The target was an anti-sigma factor antagonist from Streptosporangiales, possibly a single domain of that protein.

Target sequence: MNGVHLSGVLPGRTAGAGQAEEDNMTVTPSAPPSDRIVVKLSGGLDSAAAPALREQLIDVLHRGTGVLVLDLSRVLSCDTAGLAVLIGTQRRARLLGTTISLLAPSPVVAKVLRSTGLDRSFSFCAA

Starting nanobody (VHH), numbered sequentially along the chain: DVQLVESGGGLVQPGGSLRLSCAASESFISGNHMAWYRQGPGEQRELVAVIFDNGATLYADSVKGRFTISRDNAKNMVYLLMSNLRPEDTAVYYCNRVDDEPWGQGTQVTVSS

Modelled complex:
Amino acid sequence: MNGVHLSGVLPGRTAGAGQAEEDNMTVTPSAPPSDRIVVKLSGGLDSAAAPALREQLIDVLHRGTGVLVLDLSRVLSCDTAGLAVLIGTQRRARLLGTTISLLAPSPVVAKVLRSTGLDRSFSFCAA
Amino acid sequence: DVQLVESGGGLVQPGGSLRLSCAASESFISGNHMAWYRQGPGEQRELVAVIFDNGATLYADSVKGRFTISRDNAKNMVYLLMSNLRPEDTAVYYCNRVDDEPWGQGTQVTVSS
């Protein structure tokens, strides 16, 4: 097992020109990001994958989006280190004003979320 | 304010017990999932135990049955009760919000005869 990989990112927004210059009275007020990004996780959500996954999710969050959806349908295993990455991503998303939602947890992940009470700490979305 | 103060470490014989304490501000602990980590000599920091804001707990396999994480939200404290300590538990122990970057100084636990 080579860890969890990211796939299926759906960038539906342009990263603006950046605020390279003055006060943005000259830029149309940036509409809040209306796009959502879907990140599909697969493989093991565990200690082996956690460091790389954490960095990849931080990069996704820093690209800026209103909604981040984590598709957990292909996650085959889950341990405490993998759960920690989900928790940290949720915290970072909240700090950035990004709504995070979980999509289709596999049976393994769903069981862990229920047993820990995390199923009540996360929002879930329909496909 | 993200000041964390870990304490309670020390030298203990194999089979012994210690209780570690983590003090932080209310805003740091309240409503957050908290964890203990450890870093042994030459090792990467590893997650040892998690206590969720609702009180549920999870443990690394290496410590299940020997360690107990707990929290006292009224005192803004998180604890790690370590029992039946082994030389392999020797490490600096750190408390933090789960998967957060700023680390305290940690508290040294040394298990040696």

Every structure and binding call below came from prediction, and none from measurement.

## Mutant 1

The H33Y/V98I/D100E mutant was predicted to bind about as tightly as the starting design, which remained the best design so far. In CDR1, Y33 kept the histidine's packing on target I87 and also reached L118, while binder F52 lost I87. In CDR3, I98 still lay against target A84 and I87, and E100 preserved the salt bridge to target R91. These conservative replacements apparently did much the same work as the originals.

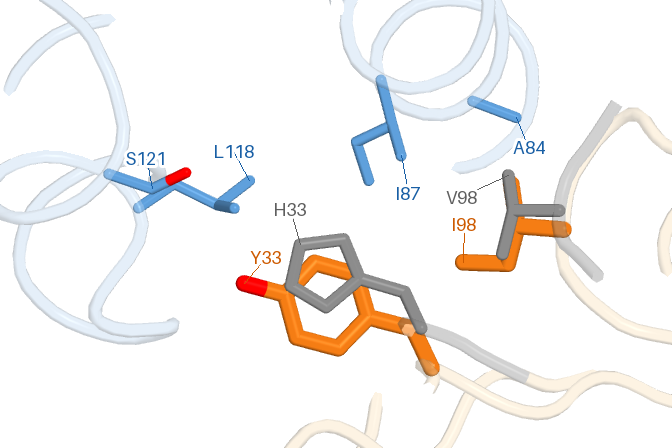
V98I and H33Y near target A84, I87, L118 and S121, with old side chains in gray, new ones in orange and target residues in blue. Here and below, any dashes link polar atoms that lie close in one sampled model; the text goes by what most predictions agree on, which may be fewer bonds.

## Mutant 2

F52R/Y59H/D99R was annotated as strongly affinity-reducing in the prediction and was dropped. No reliable complex emerged. In the starting design, F52 in CDR2 had covered target I87, T116 and L118, Y59 had grazed T80, and D99 in CDR3 had formed salt bridges with R54 and R92. Charge on a largely hydrophobic patch and an arginine facing other arginines were both plausible liabilities.

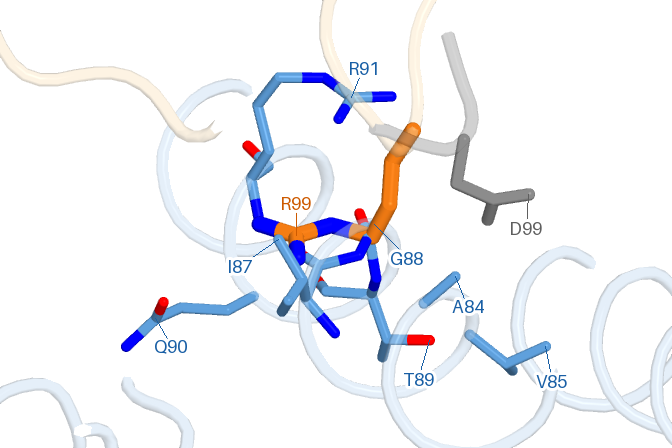
D99R, with the mutant overlaid on the earlier design's pose, near target A84, I87, G88 and R91.

## Mutant 3

The predicted affinity of H33L/F52M/Y59F fell far below that of the best design so far, and the mutant was discarded. It could not be placed on the target with confidence. Binder H33 and F52 had both rested on target I87, so exchanging both rings for flexible side chains may have undone their shared fit, although a role for Y59F could not be excluded.

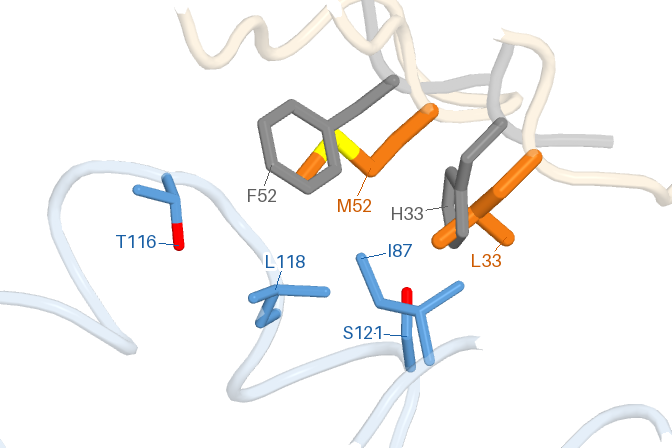
F52M and H33L near target I87, T116, L118 and S121.

## Mutant 4

Taken alone, D100N was expected to bind less tightly than the best design so far and was not kept. Binder N100 still packed against target R91, but the salt bridge was gone. Since asparagine is nearly the size of aspartate, the negative charge was probably what mattered.

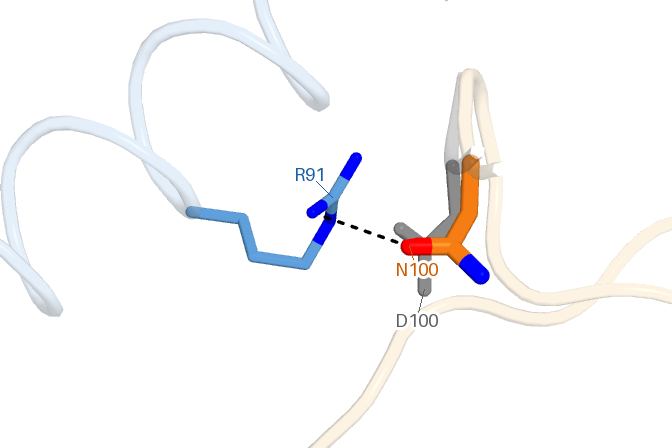
D100N beside target R91.

## Mutant 5

D53K was annotated as strongly affinity-enhancing in the prediction and became the best design so far. Neither aspartate nor lysine at this CDR2 position touched the target consistently, so direct contacts did not explain the gain. Removing the acid may have altered the loop's conformation or its electrostatic surroundings.

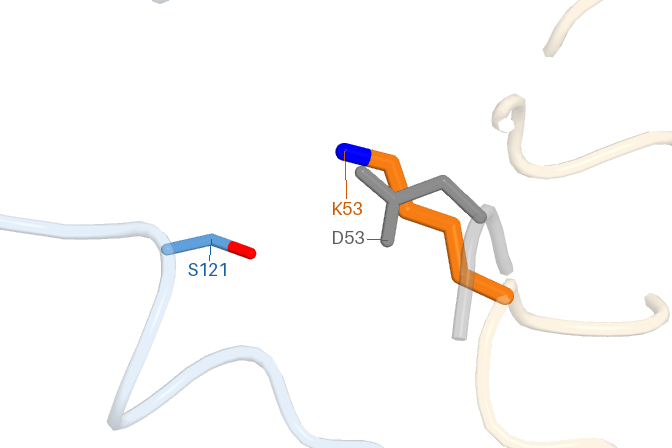
D53K near target S121.

## Mutant 6

The computed affinity of F52L/K53T exceeded that of the best design so far, and both replacements were carried forward. Binder L52 touched only target L118, where phenylalanine had also covered I87 and T116, and T53 made no lasting contact. Elsewhere, binder L58 gained packing on target L83, and the backbone of Y59 gained a hydrogen bond to T80. Binder H33 lost a contact with target L118, and V98 lost its backbone hydrogen bond to R91.

The nanobody seemed to have settled differently, though neither replacement could be credited separately. A positive charge at position 53 was evidently dispensable.

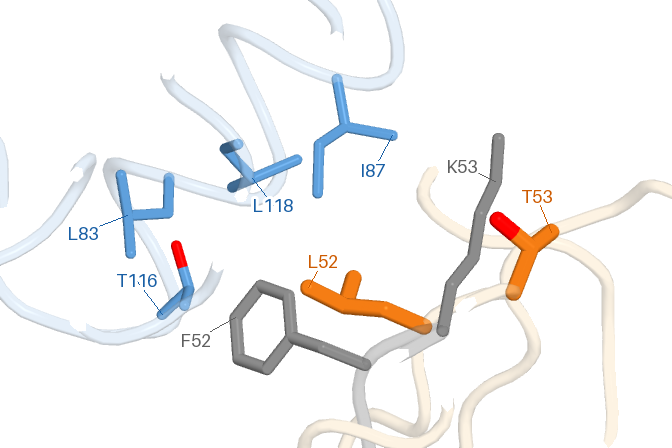
F52L and K53T near target L83, I87, T116 and L118.

## Mutant 7

The L52F/Y59L/V98I mutant was predicted to bind far less tightly than the best design so far and was set aside. Binder F52 regained target T116, H33 regained L118, and I98 recovered the backbone hydrogen bond to R91. However, binder L59 lost the bond to target T80, and L58 came away from L83. This largely reversed the previous rearrangement, suggesting that the seating near T80 and L83 was worth more than the recovered contacts.

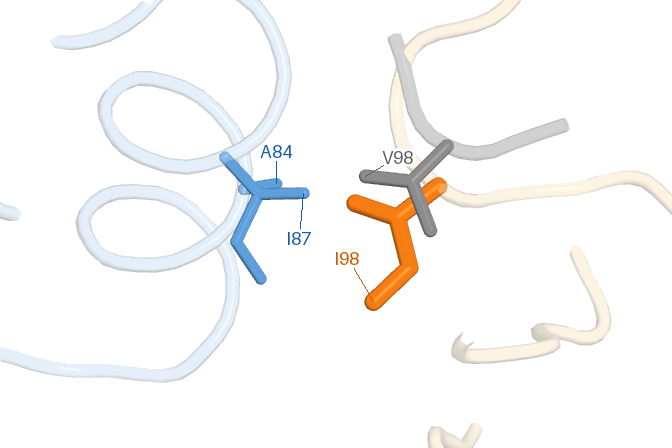
V98I beside target A84 and I87.

## Mutant 8

The prediction marked D99W/E101Y as strongly affinity-reducing, and it was not retained. Binder W99 packed on target R54, I58, G88 and T89, but gave up the salt bridges to R54 and R92 and the backbone hydrogen bonds to R91 and R92. Binder Y101 hydrogen-bonded to target R54, which the glutamate had only brushed, and binder R97 came against target R91. The added packing probably could not compensate for removing two acids beside these arginines.

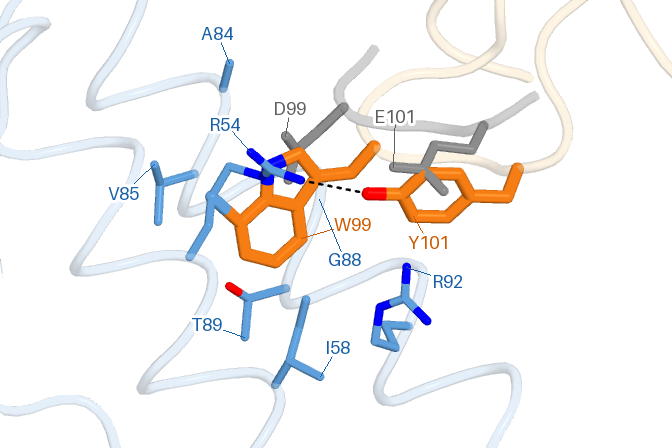
D99W and E101Y near target R54, I58, G88, T89 and R92.

## Mutant 9

The modelled affinity of L58I/D100F trailed that of the best design so far by a wide margin, so it was dropped. Its placement on the target was uncertain. Binder L58 had fitted against target T80, L83 and T116, and isoleucine's branch nearer the backbone may have disturbed that fit. D100F also removed the charge facing target R91, a loss already unfavorable in D100N.

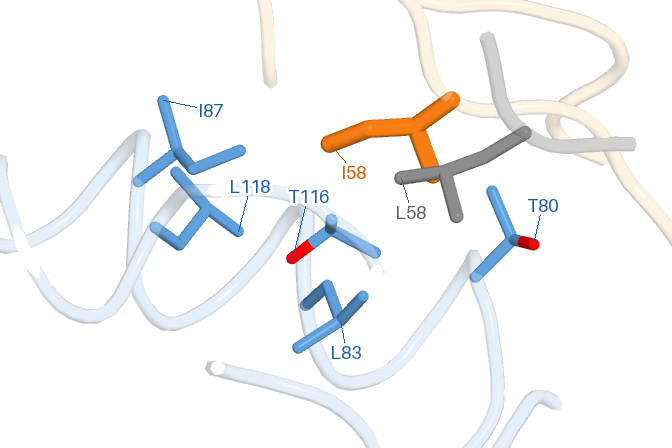
L58I near target T80, L83, I87, T116 and L118.

## Mutant 10

L52I/Y59Q/E101D was expected to bind less tightly than the best design so far and was left behind. Binder I52 retained target L118, and Q59 retained the backbone hydrogen bond to T80. Binder D101 added a salt bridge to target R54, and V98 recovered its backbone bond to R91. These contacts looked favorable and did not account for the decline.

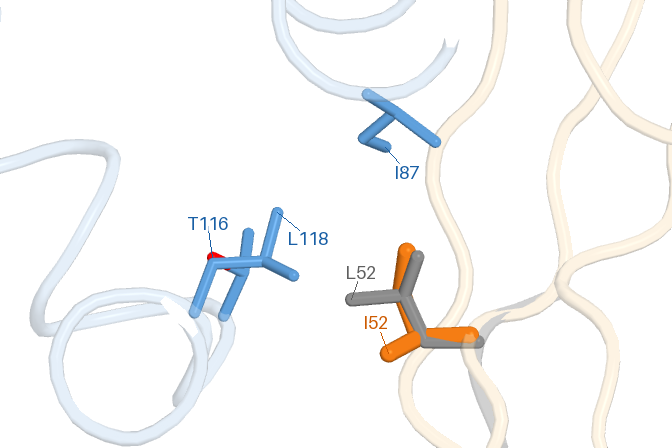
L52I near target I87, T116 and L118.

## Mutant 11

L58Y was annotated as strongly affinity-reducing in the prediction and was discarded. The binder's tyrosine still touched target T80 and T116 but no longer reached L83. With no other replacement involved, the likely explanation was that a broad, rigid ring fitted this site less well than leucine.

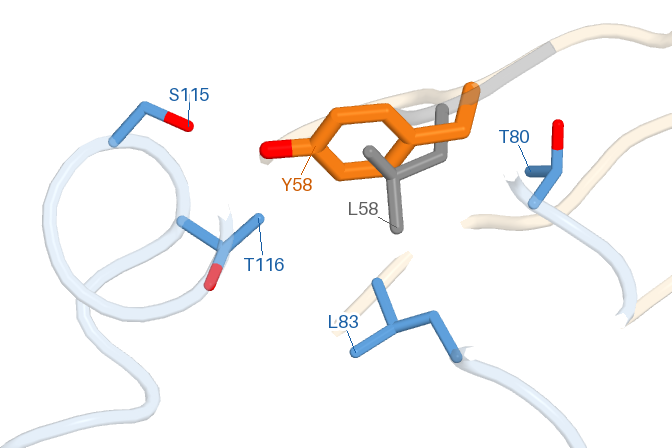
L58Y near target T80, L83, S115 and T116.

## Mutant 12

The predicted affinity of H33F/L58H/D99Q lay far below that of the best design so far, which stayed in place. No dependable binding arrangement was found. The mutant changed the binder ring resting on target I87, put a polar ring at position 58, and removed the charge facing target R54 and R92. The last two changes echoed earlier unfavorable mutants, but their effects could not be separated.

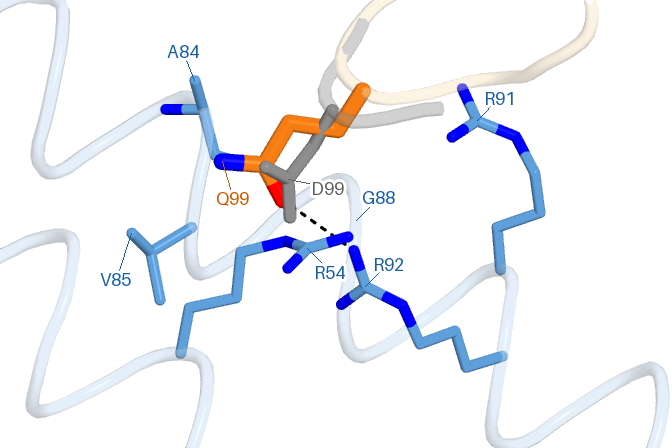
D99Q near target R54, A84, G88, R91 and R92.

## Mutant 13

The N54T/V98L/D99G mutant was predicted to bind far less tightly than the best design so far and was not pursued. Its modelled complex was too uncertain to read contacts from. Binder N54 had hydrogen-bonded to the backbone of target T116, and V98 had rested on A84 and I87. Both were altered, while glycine at position 99 removed the acid and may have loosened CDR3.

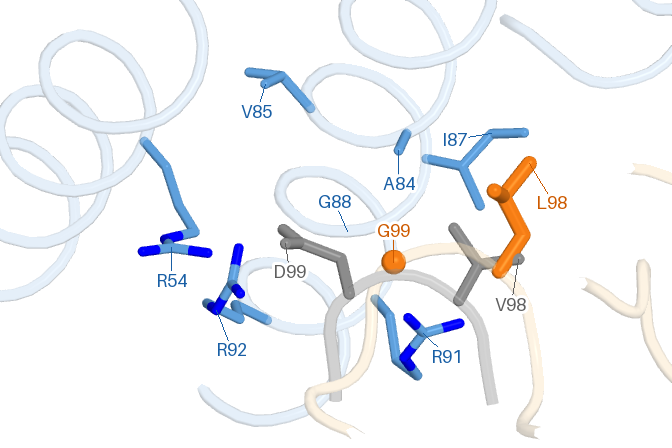
D99G and V98L near target R54, A84, I87, R91 and R92.

## Mutant 14

The prediction classed L52I/V98Y/E101K as strongly affinity-reducing, and it was dropped. It yielded no trustworthy orientation on the target. Binder I52 had maintained contact with target L118 in an earlier mutant, which made the CDR3 replacements likelier suspects. Tyrosine may have crowded target A84 and I87, and lysine may have been repelled by target R54.

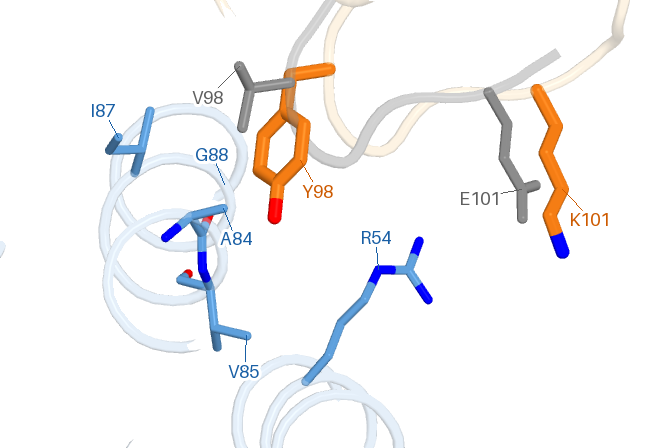
V98Y and E101K near target R54, A84, V85, I87 and G88.

## Mutant 15

The computed affinity of N54Q trailed that of the best design so far, so asparagine was retained. Binder Q54 lost the hydrogen bond to the backbone of target T116 and found no stable substitute. Both side chains end in an amide, suggesting that the extra methylene put the group out of position.

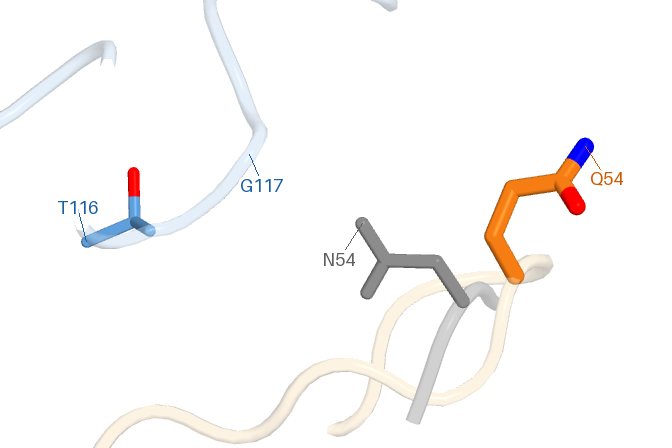
N54Q near target T116 and G117.

## Mutant 16

V50N/D99Q was expected to bind much less tightly than the best design so far and was set aside. In CDR2, V50 had packed on target T80, whereas N50 only skimmed T80 and A84. Binder Q99 kept its backbone hydrogen bonds, added packing on target A84 and V85, and hydrogen-bonded to R92, but both salt bridges disappeared. The lost charge, the looser packing at position 50, or both could have been responsible.

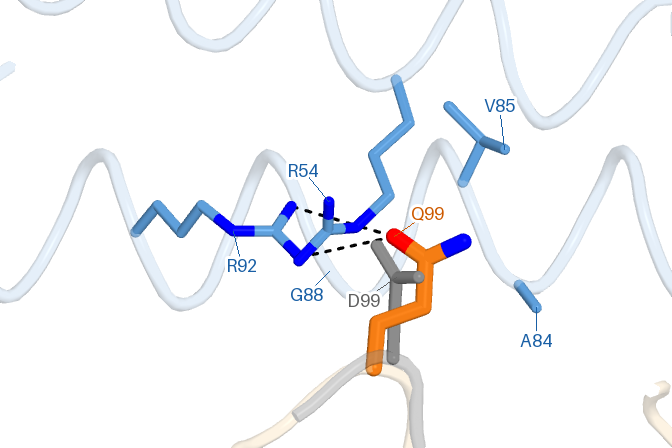
D99Q near target R54, A84, V85, G88 and R92.

## Mutant 17

Y59R/D100N was annotated as affinity-reducing in the prediction and was not kept. Binder R59 preserved the backbone hydrogen bond to target T80. Binder N100 packed on target R91 and hydrogen-bonded to it in place of the salt bridge. The outcome resembled that of D100N alone, again suggesting that a neutral amide was an incomplete substitute for the acid.

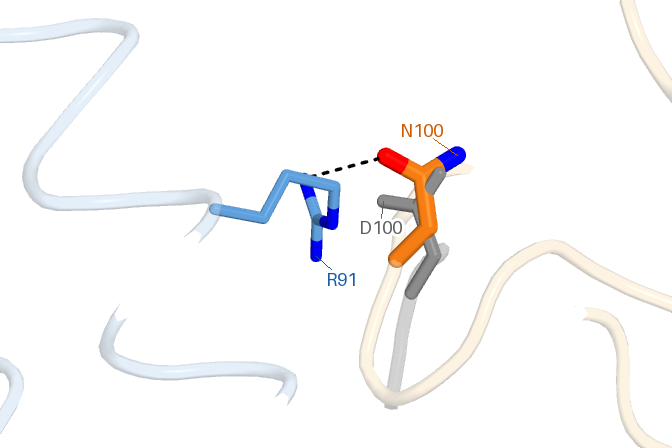
D100N beside target R91.

## Mutant 18

The predicted affinity of S30A/A56V/D99E exceeded that of the best design so far, and all three replacements were adopted. Position 30 in CDR1 made no consistent contact before or after. In CDR2, V56 packed on target T116, which alanine had scarcely reached. Binder E99 kept the salt bridges and backbone hydrogen bonds while adding packing on target A84 and V85. Binder L58 lost target L83, so that contact was not indispensable. Fuller packing with the charge preserved was a plausible explanation, although no replacement was isolated.

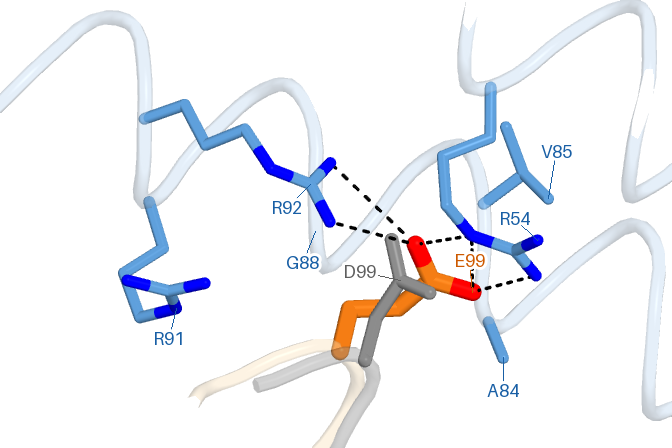
D99E near target R54, A84, V85, G88, R91 and R92.

## The resulting design

The best design overall carried S30A/F52L/D53T/A56V/D99E. It had a confidently modelled interface and was predicted to bind far more tightly than the starting nanobody.

Final sequence: DVQLVESGGGLVQPGGSLRLSCAASESFIAGNHMAWYRQGPGEQRELVAVILTNGVTLYADSVKGRFTISRDNAKNMVYLLMSNLRPEDTAVYYCNRVEDEPWGQGTQVTVSS

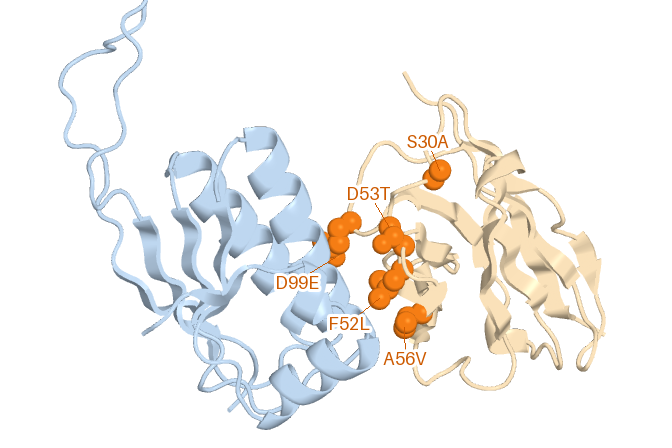
The whole final complex, with the target in pale blue, the binder in pale orange and side chains differing from the start as orange spheres.

## What the target wanted

The predictions favored acidic CDR3 residues against the target's helical arginines: glutamate or aspartate at binder position 99 for R54 and R92, and an acid at 100 for R91. Every mutant lacking either charge fared worse, although only position 100 was tested alone.

On the neighboring, less polar surface, they favored moderately sized hydrophobic side chains. Binder V98 lay on target A84 and I87, L52 on L118, V56 on T116, and L58 on T80 and T116. Binder H33 covered target I87, and framework L47 covered T80 and A81. Among polar contacts, binder N54 suited the backbone of target T116, and the backbone of Y59 bonded to T80. Position 53 did better with lysine or threonine than in the aspartate-bearing start, for reasons the contacts left open.

The predictions argued most directly against tyrosine at binder position 58, a longer amide at 54, and neutralizing 100. Combined replacements also cautioned against bulky rings at 98 or 99, positive charge at 99 or 101, and polar residues at 50 or 52. Additional contacts alone were a poor guide, as several mutants gained them and still lost predicted affinity.